Mutating a minibinder against biotin carboxylase

The target was biotin carboxylase from Gammaproteobacteria.

Target sequence: MFDKLLIANRGAIACRILRTLRTLDVKGVAVYSEADIASLHIQQADEAYSLGDGPAAQTYLVVDKILDAARESGAKAIHPGYGFLSENAAFAEACEAAGIAFVGPTPEQLRVFGLKHTARALARQHGVPLLEGTELLENLDAALAAGERVAIR

Starting binder: MPKEYFEIIKRYYDDPKMLRLFLELYGDEFGIAMKKLREEFKDDEEFKKVYEAFLKAYEERRR

Computed backbone of the complex, before any changes:
Amino acid sequence: MFDKLLIANRGAIACRILRTLRTLDVKGVAVYSEADIASLHIQQADEAYSLGDGPAAQTYLVVDKILDAARESGAKAIHPGYGFLSENAAFAEACEAAGIAFVGPTPEQLRVFGLKHTARALARQHGVPLLEGTELLENLDAALAAGERVAIR
Amino acid sequence: MPKEYFEIIKRYYDDPKMLRLFLELYGDEFGIAMKKLREEFKDDEEFKKVYEAFLKAYEERRR
């Protein structure tokens, strides 16, 4: 079990995870590129660590920078959010090797199941309704049968 | 494909914090898959245990 988690993402996704961490009594560590210094997710976190300047490829997507921030903060878990490193099996492996829990499928599951294609296809069409709970989940089944949201077919 | 989702959920059914955090972004996709498997695996004790843990965490998302 862990009491501090680093969010390897930004923006609204990071804010959603931070809200959940508060309900679980887990401290949240944000990371950010300098271009994102004014972003809300930094303000909502318990701690924040800079990844330096540059686009995501030089900051949020740099495994060593993420792991350095987790080590420095003492975070024992990393939540990758959606996109970015969330489907990177090598990153998940690096977390495990460092003794850090990766919130997501195992590295093997990421390589074998192609979770990105399956989960993204179902969620992308229905992002907002998909987040509202059990009744919506049942309505989603009916809507998928009706065809419009199954354009992913 | 639904079975792939079950295998991922099965990893976390004993860890409510991890399950809740994982479902934060993926809950609806996993809900669809678990509902489809429910009809086929109604009498499977492992499935029932995992499914109950899933529902509890899924409903906590709404709070």

All structures and binding effects described here came from computation, not from experiment.

The first design carried F22Y, E24K and R62Q, and the model predicted lower affinity than for the starting binder, which remained the incumbent. Binder F22 had rested on target G104, E24 had made a salt bridge with target R16 and a hydrogen bond to target T20, and R62 had no regular partner. The mutant could not be placed reliably, but a lysine facing that arginine would plausibly turn attraction into repulsion.

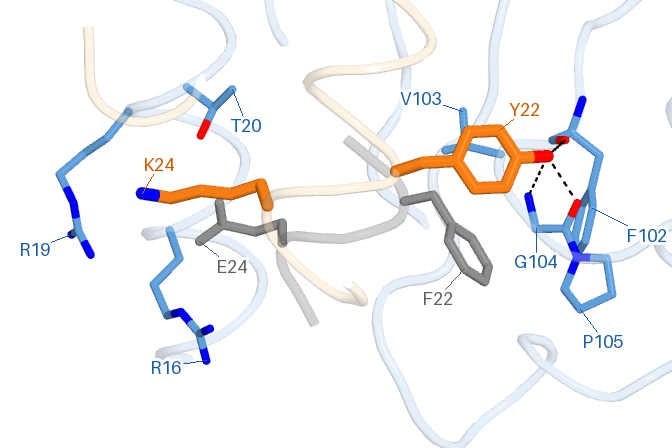
F22Y and E24K near target R16, T20 and G104, with old side chains in gray, new ones in orange and target residues in blue. These views use one predicted model apiece and draw its polar contacts as dashes; the text counts only contacts that most of the models share.

E4W, L21H and Y58H together produced far looser predicted binding than the incumbent, with no dependable binding mode. Binder L21 had sat among target F2, T20, L21, L24 and H79, with a backbone hydrogen bond to H79, whereas binder E4 only grazed target F113 and Y58 made no lasting contact. A polar ring in that largely hydrophobic pocket seemed the likeliest cause.

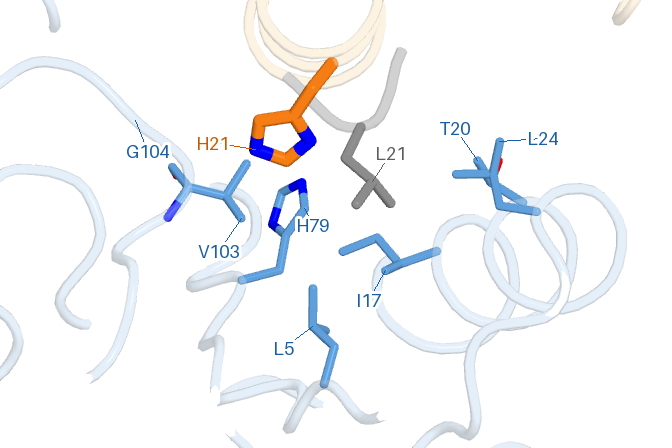
L21H, laid onto the earlier design's pose, with target L5, T20, L24 and H79.

The pair L21I and F30K fell far short of the incumbent in the prediction, and its position on the target was again uncertain. Isoleucine is as hydrophobic as leucine but branches closer to the backbone, so the pocket may have been sensitive to shape. Binder F30 had no steady contact with the target, though replacing it with a charge could have disturbed the binder's own fold.

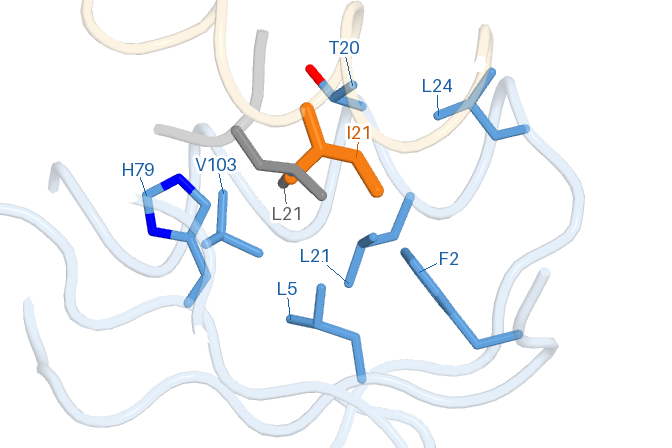
L21I among target F2, T20, L21, L24 and H79.

With L25T and A53I, predicted affinity improved, and this design became the incumbent. The smaller threonine packed on the same target residues as the leucine had, I13, H79, G81 and Y82, while position 53 stayed off the interface. The binder shifted: its I8 moved from target P105 to Q109, its Y26 reached target P105, and its K17 gained a hydrogen bond to the backbone of target L24. Less bulk at 25 may have allowed that reseating, although the two mutations were not separated.

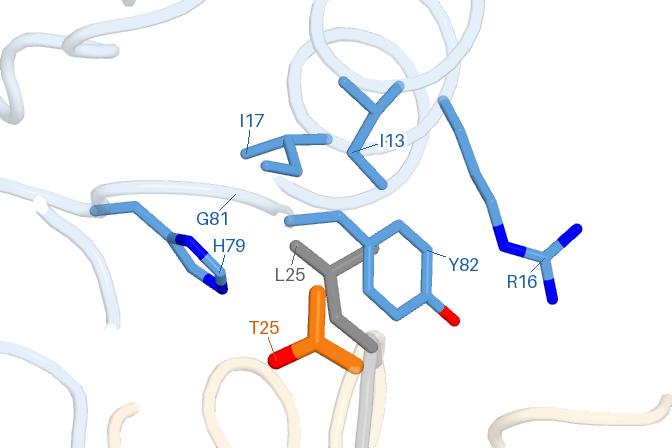
L25T beside target I13, H79, G81 and Y82.

Next came E4R, L21Y and K36G, which greatly worsened modelled binding and left no trustworthy pose. Binder E4 had by now been packing on target F113, and K36 had no partner on the target. Tyrosine was probably a poor fit for the leucine's pocket, and a glycine within the second helix may have added instability.

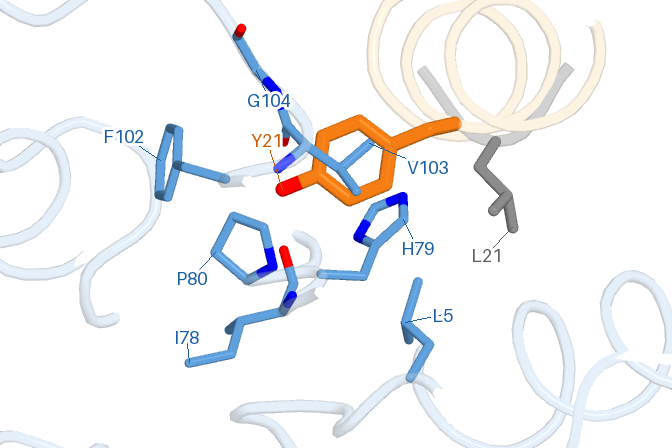
L21Y, laid onto the earlier design's pose, with target L5, H79, V103 and G104.

Against the incumbent, L21W with E24Y was computed to be far worse. No convincing complex emerged, so the reason had to be inferred from the old contacts. Tryptophan asked the pocket at target H79 to take a much larger side chain, while tyrosine removed the charge that had paired with target R16.

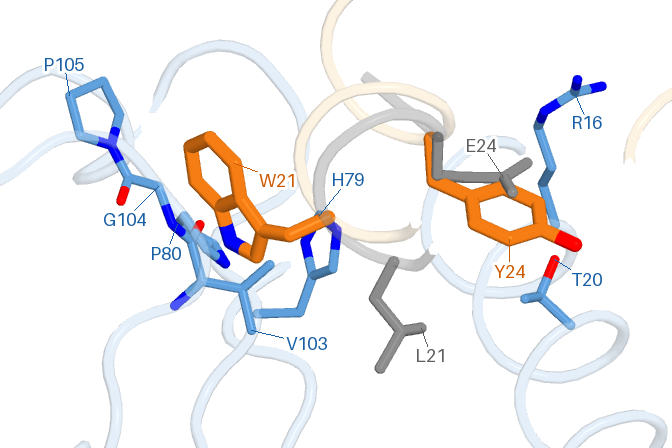
L21W and E24Y, laid onto the earlier design's pose, with target R16, T20, H79 and V103.

According to the model, Y5L with A33V lowered affinity. Binder Y5 had packed on target F113 and A33 had brushed target L140, and neither replacement kept its contact. The pose moved, bringing binder I32 against target L136 but breaking the hydrogen bond from binder K17 to target L24. Leucine may have lacked the reach and flat face of the tyrosine ring.

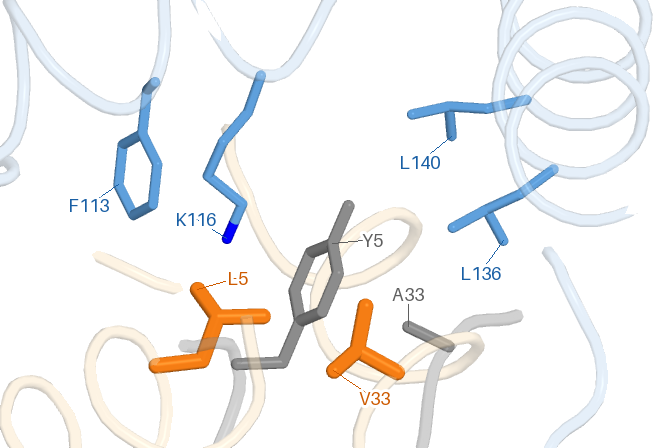
Y5L and A33V with target F113, K116, L136 and L140.

Compared with the incumbent, E24N and Y58D gave looser predicted binding. The asparagine still hydrogen-bonded to target T20 and, through backbone, to R16, and it packed on R16 and I17, but being neutral it made no salt bridge. Aspartate at 58 gave up the tyrosine's packing on target I152. As the binder shifted, its I8 regained target P105, but its K17, F22 and I32 each lost a contact. The missing charge pair was a reasonable suspect among several.

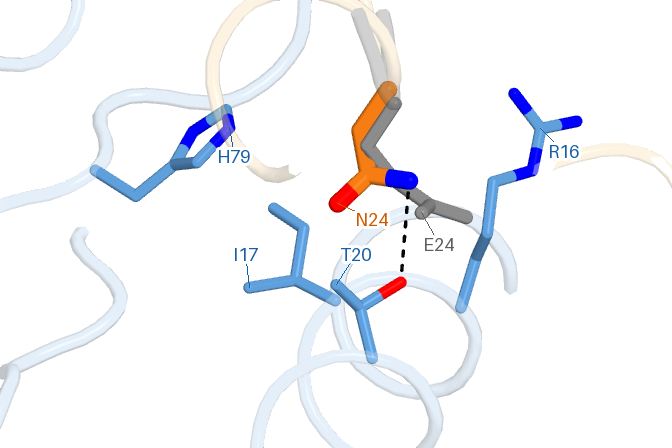
E24N with target R16, I17, T20 and H79.

The combination of K17Y and F22A underperformed the incumbent in the model. Tyrosine preserved the lysine's packing on target M1 and L24, but not its hydrogen bond to the L24 backbone. Alanine gave up the phenylalanine's hold on target G104 and P105 and only skimmed target H79 and V103, and the pose changed. A methyl group was probably too little to cover that loop.

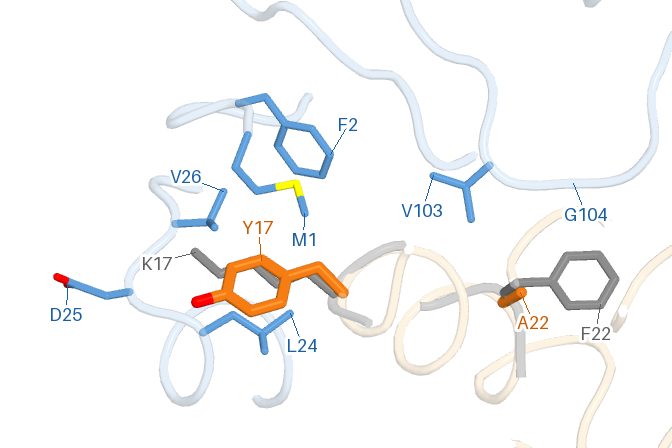
K17Y and F22A with target M1, L24, V103 and G104.

With K17F and L21V, predicted affinity dropped far below the incumbent's, and the binder found no reliable position. A phenyl ring cannot donate the hydrogen bond that binder K17 had made to target L24. Valine, shorter than leucine and branched like isoleucine, probably filled the pocket poorly.

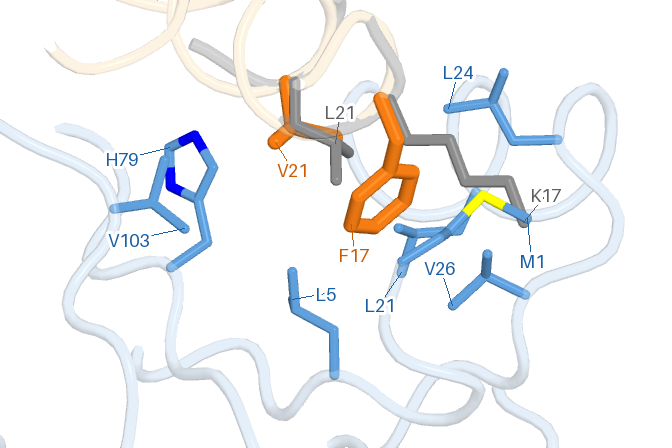
L21V and K17F with target M1, L21, L24 and H79.

The next design combined M1K and L21K, which made computed binding much worse and left the pose unresolved. The binder's M1 had no consistent contact to lose, which pointed toward position 21. Burying a charged amine beside target F2, L21 and L24 would be expected to cost a great deal.

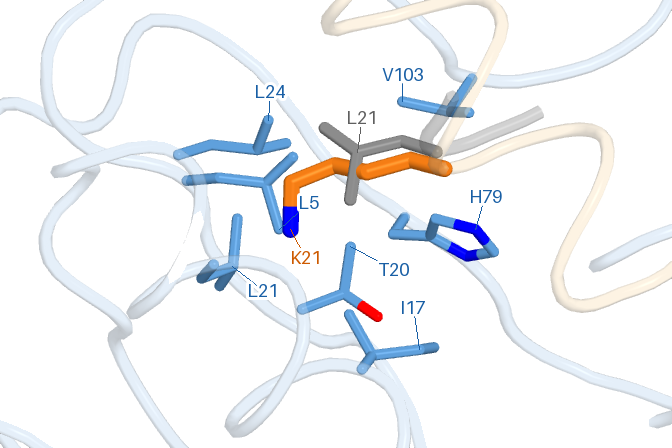
L21K, laid onto the earlier design's pose, with target T20, L21, L24 and H79.

M18A with R61Y came out ahead in the prediction and became the incumbent. The methionine had packed on target F2 and V103, and the alanine kept only F2. Binder R61 had lain close to target R16, a like charge, whereas the tyrosine just brushed it. The binder shifted, and its I32 left target L140 and L144. Relief of that repulsion, or less crowding at 18, may have outweighed the lost packing.

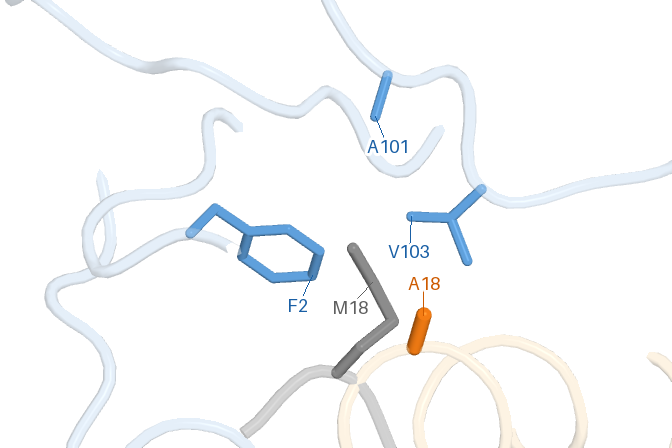
M18A with target F2, A101 and V103.

The model indicated that R11N and Y26K raised affinity, and both were carried forward. The arginine had hydrogen-bonded to the backbone of target G104 and packed on T106, while the shorter asparagine hydrogen-bonded to target Q109 instead. Lysine at 26 gave up the tyrosine's packing on target P105 and H117 for a glancing contact with target E87. In the shifted pose, binder I8 returned to target P105 and binder L21 lost its packing on target H79. These exchanges did not clearly explain the gain.

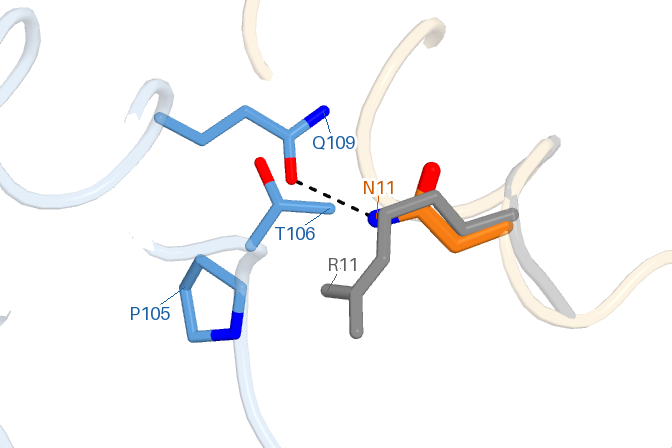
R11N, with the old binder laid onto the new pose, beside target P105, T106 and Q109.

Adding F22H, I32V and R62K produced tighter predicted binding, making this design the incumbent. Histidine kept the phenylalanine's packing on target V103 and G104 and added P105, and binder L21 recovered its packing on target H79. Positions 32 and 62 had no steady target contact before or after. A smaller, more polar ring may have suited the backbone of that loop, though its effect was not isolated.

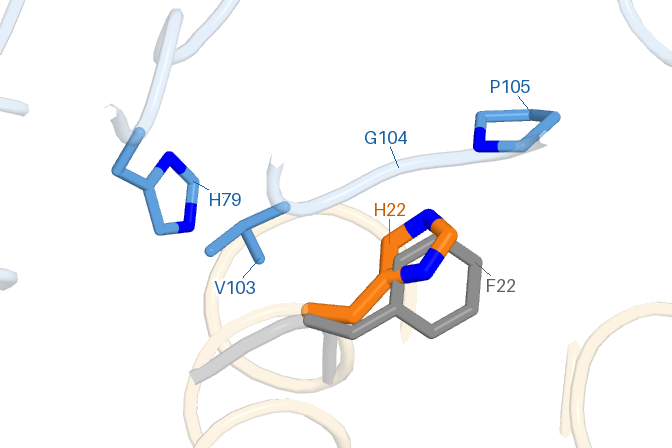
F22H with target H79, V103, G104 and P105.

I8W with R20S ranked far below the incumbent in the model and could not be placed with confidence. Binder I8 had packed on target P105, and binder R20 had lain against target T20 and L24. Tryptophan may have been too bulky over the proline, and serine too short to replace the arginine's long stem.

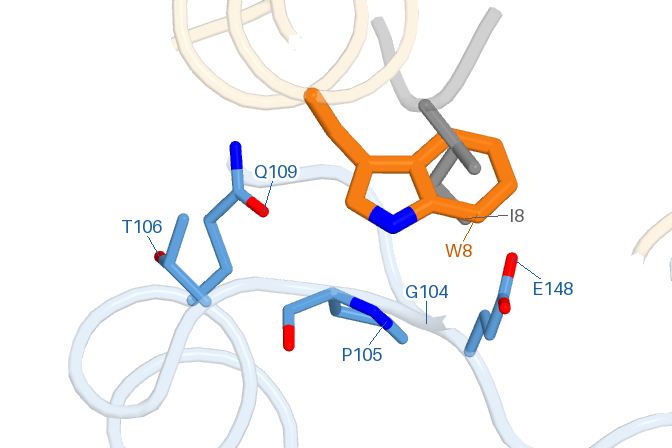
I8W with target G104, P105, T106 and Q109.

With M1L and E7R, predicted affinity stayed about the same, and the incumbent was kept. The binder's methionine had only grazed target R120, whereas leucine packed on target F113 and K116. Position 7 kept a faint contact with target Q109 and added another with A151, and binder F6, L37 and F41 met target I152. This extra packing, away from the central pocket, apparently contributed little.

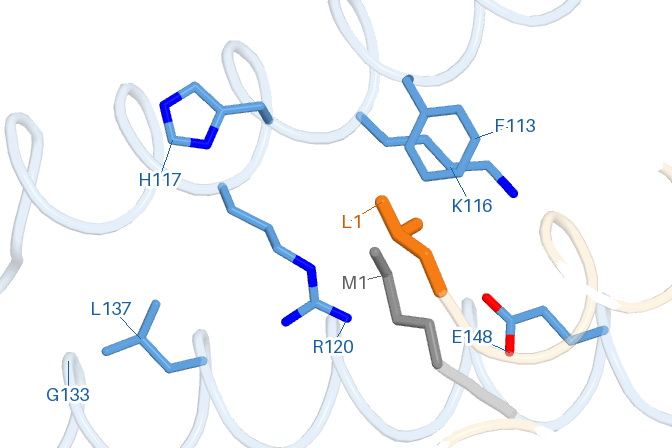
M1L with target F113, K116, H117 and R120.

D15S and E24I followed, and they worsened modelled binding. Serine lost the aspartate's light contact with target M1 and F2. Isoleucine packed on target R16, I17 and T20, but the glutamate's salt bridge and hydrogen bonds were gone. Binder R20 gained a hydrogen bond to target T23, while binder T25 slipped off target H79. As with asparagine, packing at 24 did not seem to make up for the missing charge.

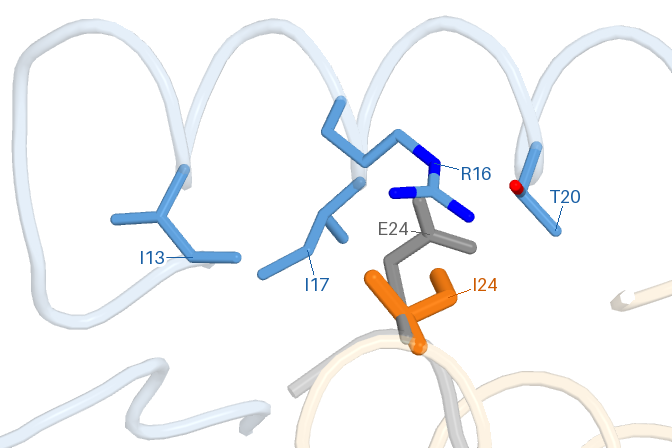
E24I with target I13, R16, I17 and T20.

Relative to the incumbent, A18L with H22M was predicted to be far worse. Despite its size, leucine lost the alanine's contact with target F2, and methionine held target V103 and G104 but not P105. The binder moved, pulling its K17 off target L24 and its R20 off target T20. A branched side chain at 18 may have pushed the helix out of place, though losing the ring at 22 could also have mattered.

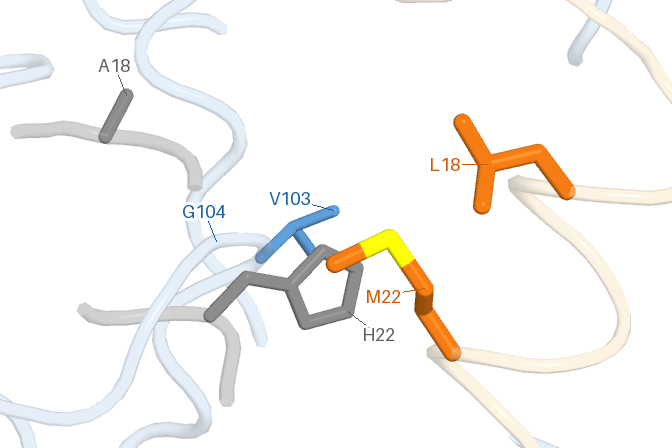
H22M and A18L, with the old binder laid onto the new pose, near target V103 and G104.

The best design overall carried R11N, M18A, F22H, L25T, Y26K, I32V, A53I, R61Y and R62K. It was predicted to bind far better than the starting binder, with a confidently modelled interface.

Final binder: MPKEYFEIIKNYYDDPKALRLHLETKGDEFGVAMKKLREEFKDDEEFKKVYEIFLKAYEEYKR

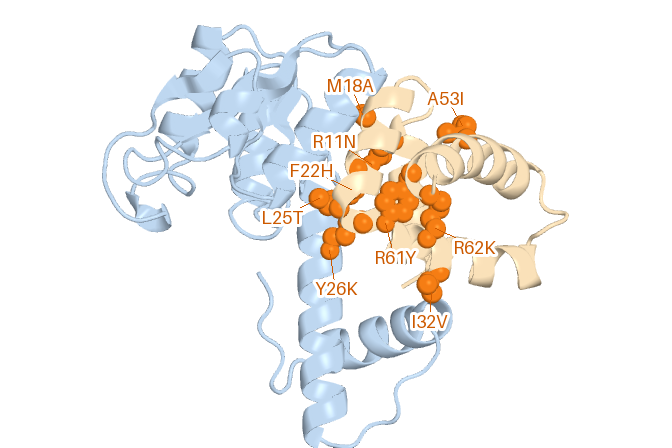
The whole final complex, with the target in pale blue, the binder in pale orange and side chains that differ from the start as orange spheres.

Since mutations always came in groups, the preferences at single positions were inferences. The predictions favored a binder whose second helix set leucine 21 into the pocket formed by target F2, T20, L21, L24 and H79, and glutamate 24 against target R16 and T20. Around these anchors they favored alanine at 18 on target F2, histidine at 22 over target V103 to P105, and threonine at 25 by target I13 and Y82. Binder K17 and R20 supplied long side chains along target L24, with the lysine also bonding to its backbone. From the binder's first helix, E4 paired with target K116, I8 covered target P105, and N11 and Y12 hydrogen-bonded to target Q109 and G104, respectively.

The predictions went against every design that replaced the binder's L21, whether with a ring, a charge or another aliphatic side chain, and against every design that removed its negative charge at 24. They also argued for avoiding leucine at 18, tryptophan at 8, aromatic residues at 17, loss of the ring at 5 or 22, and positive charge near target R16.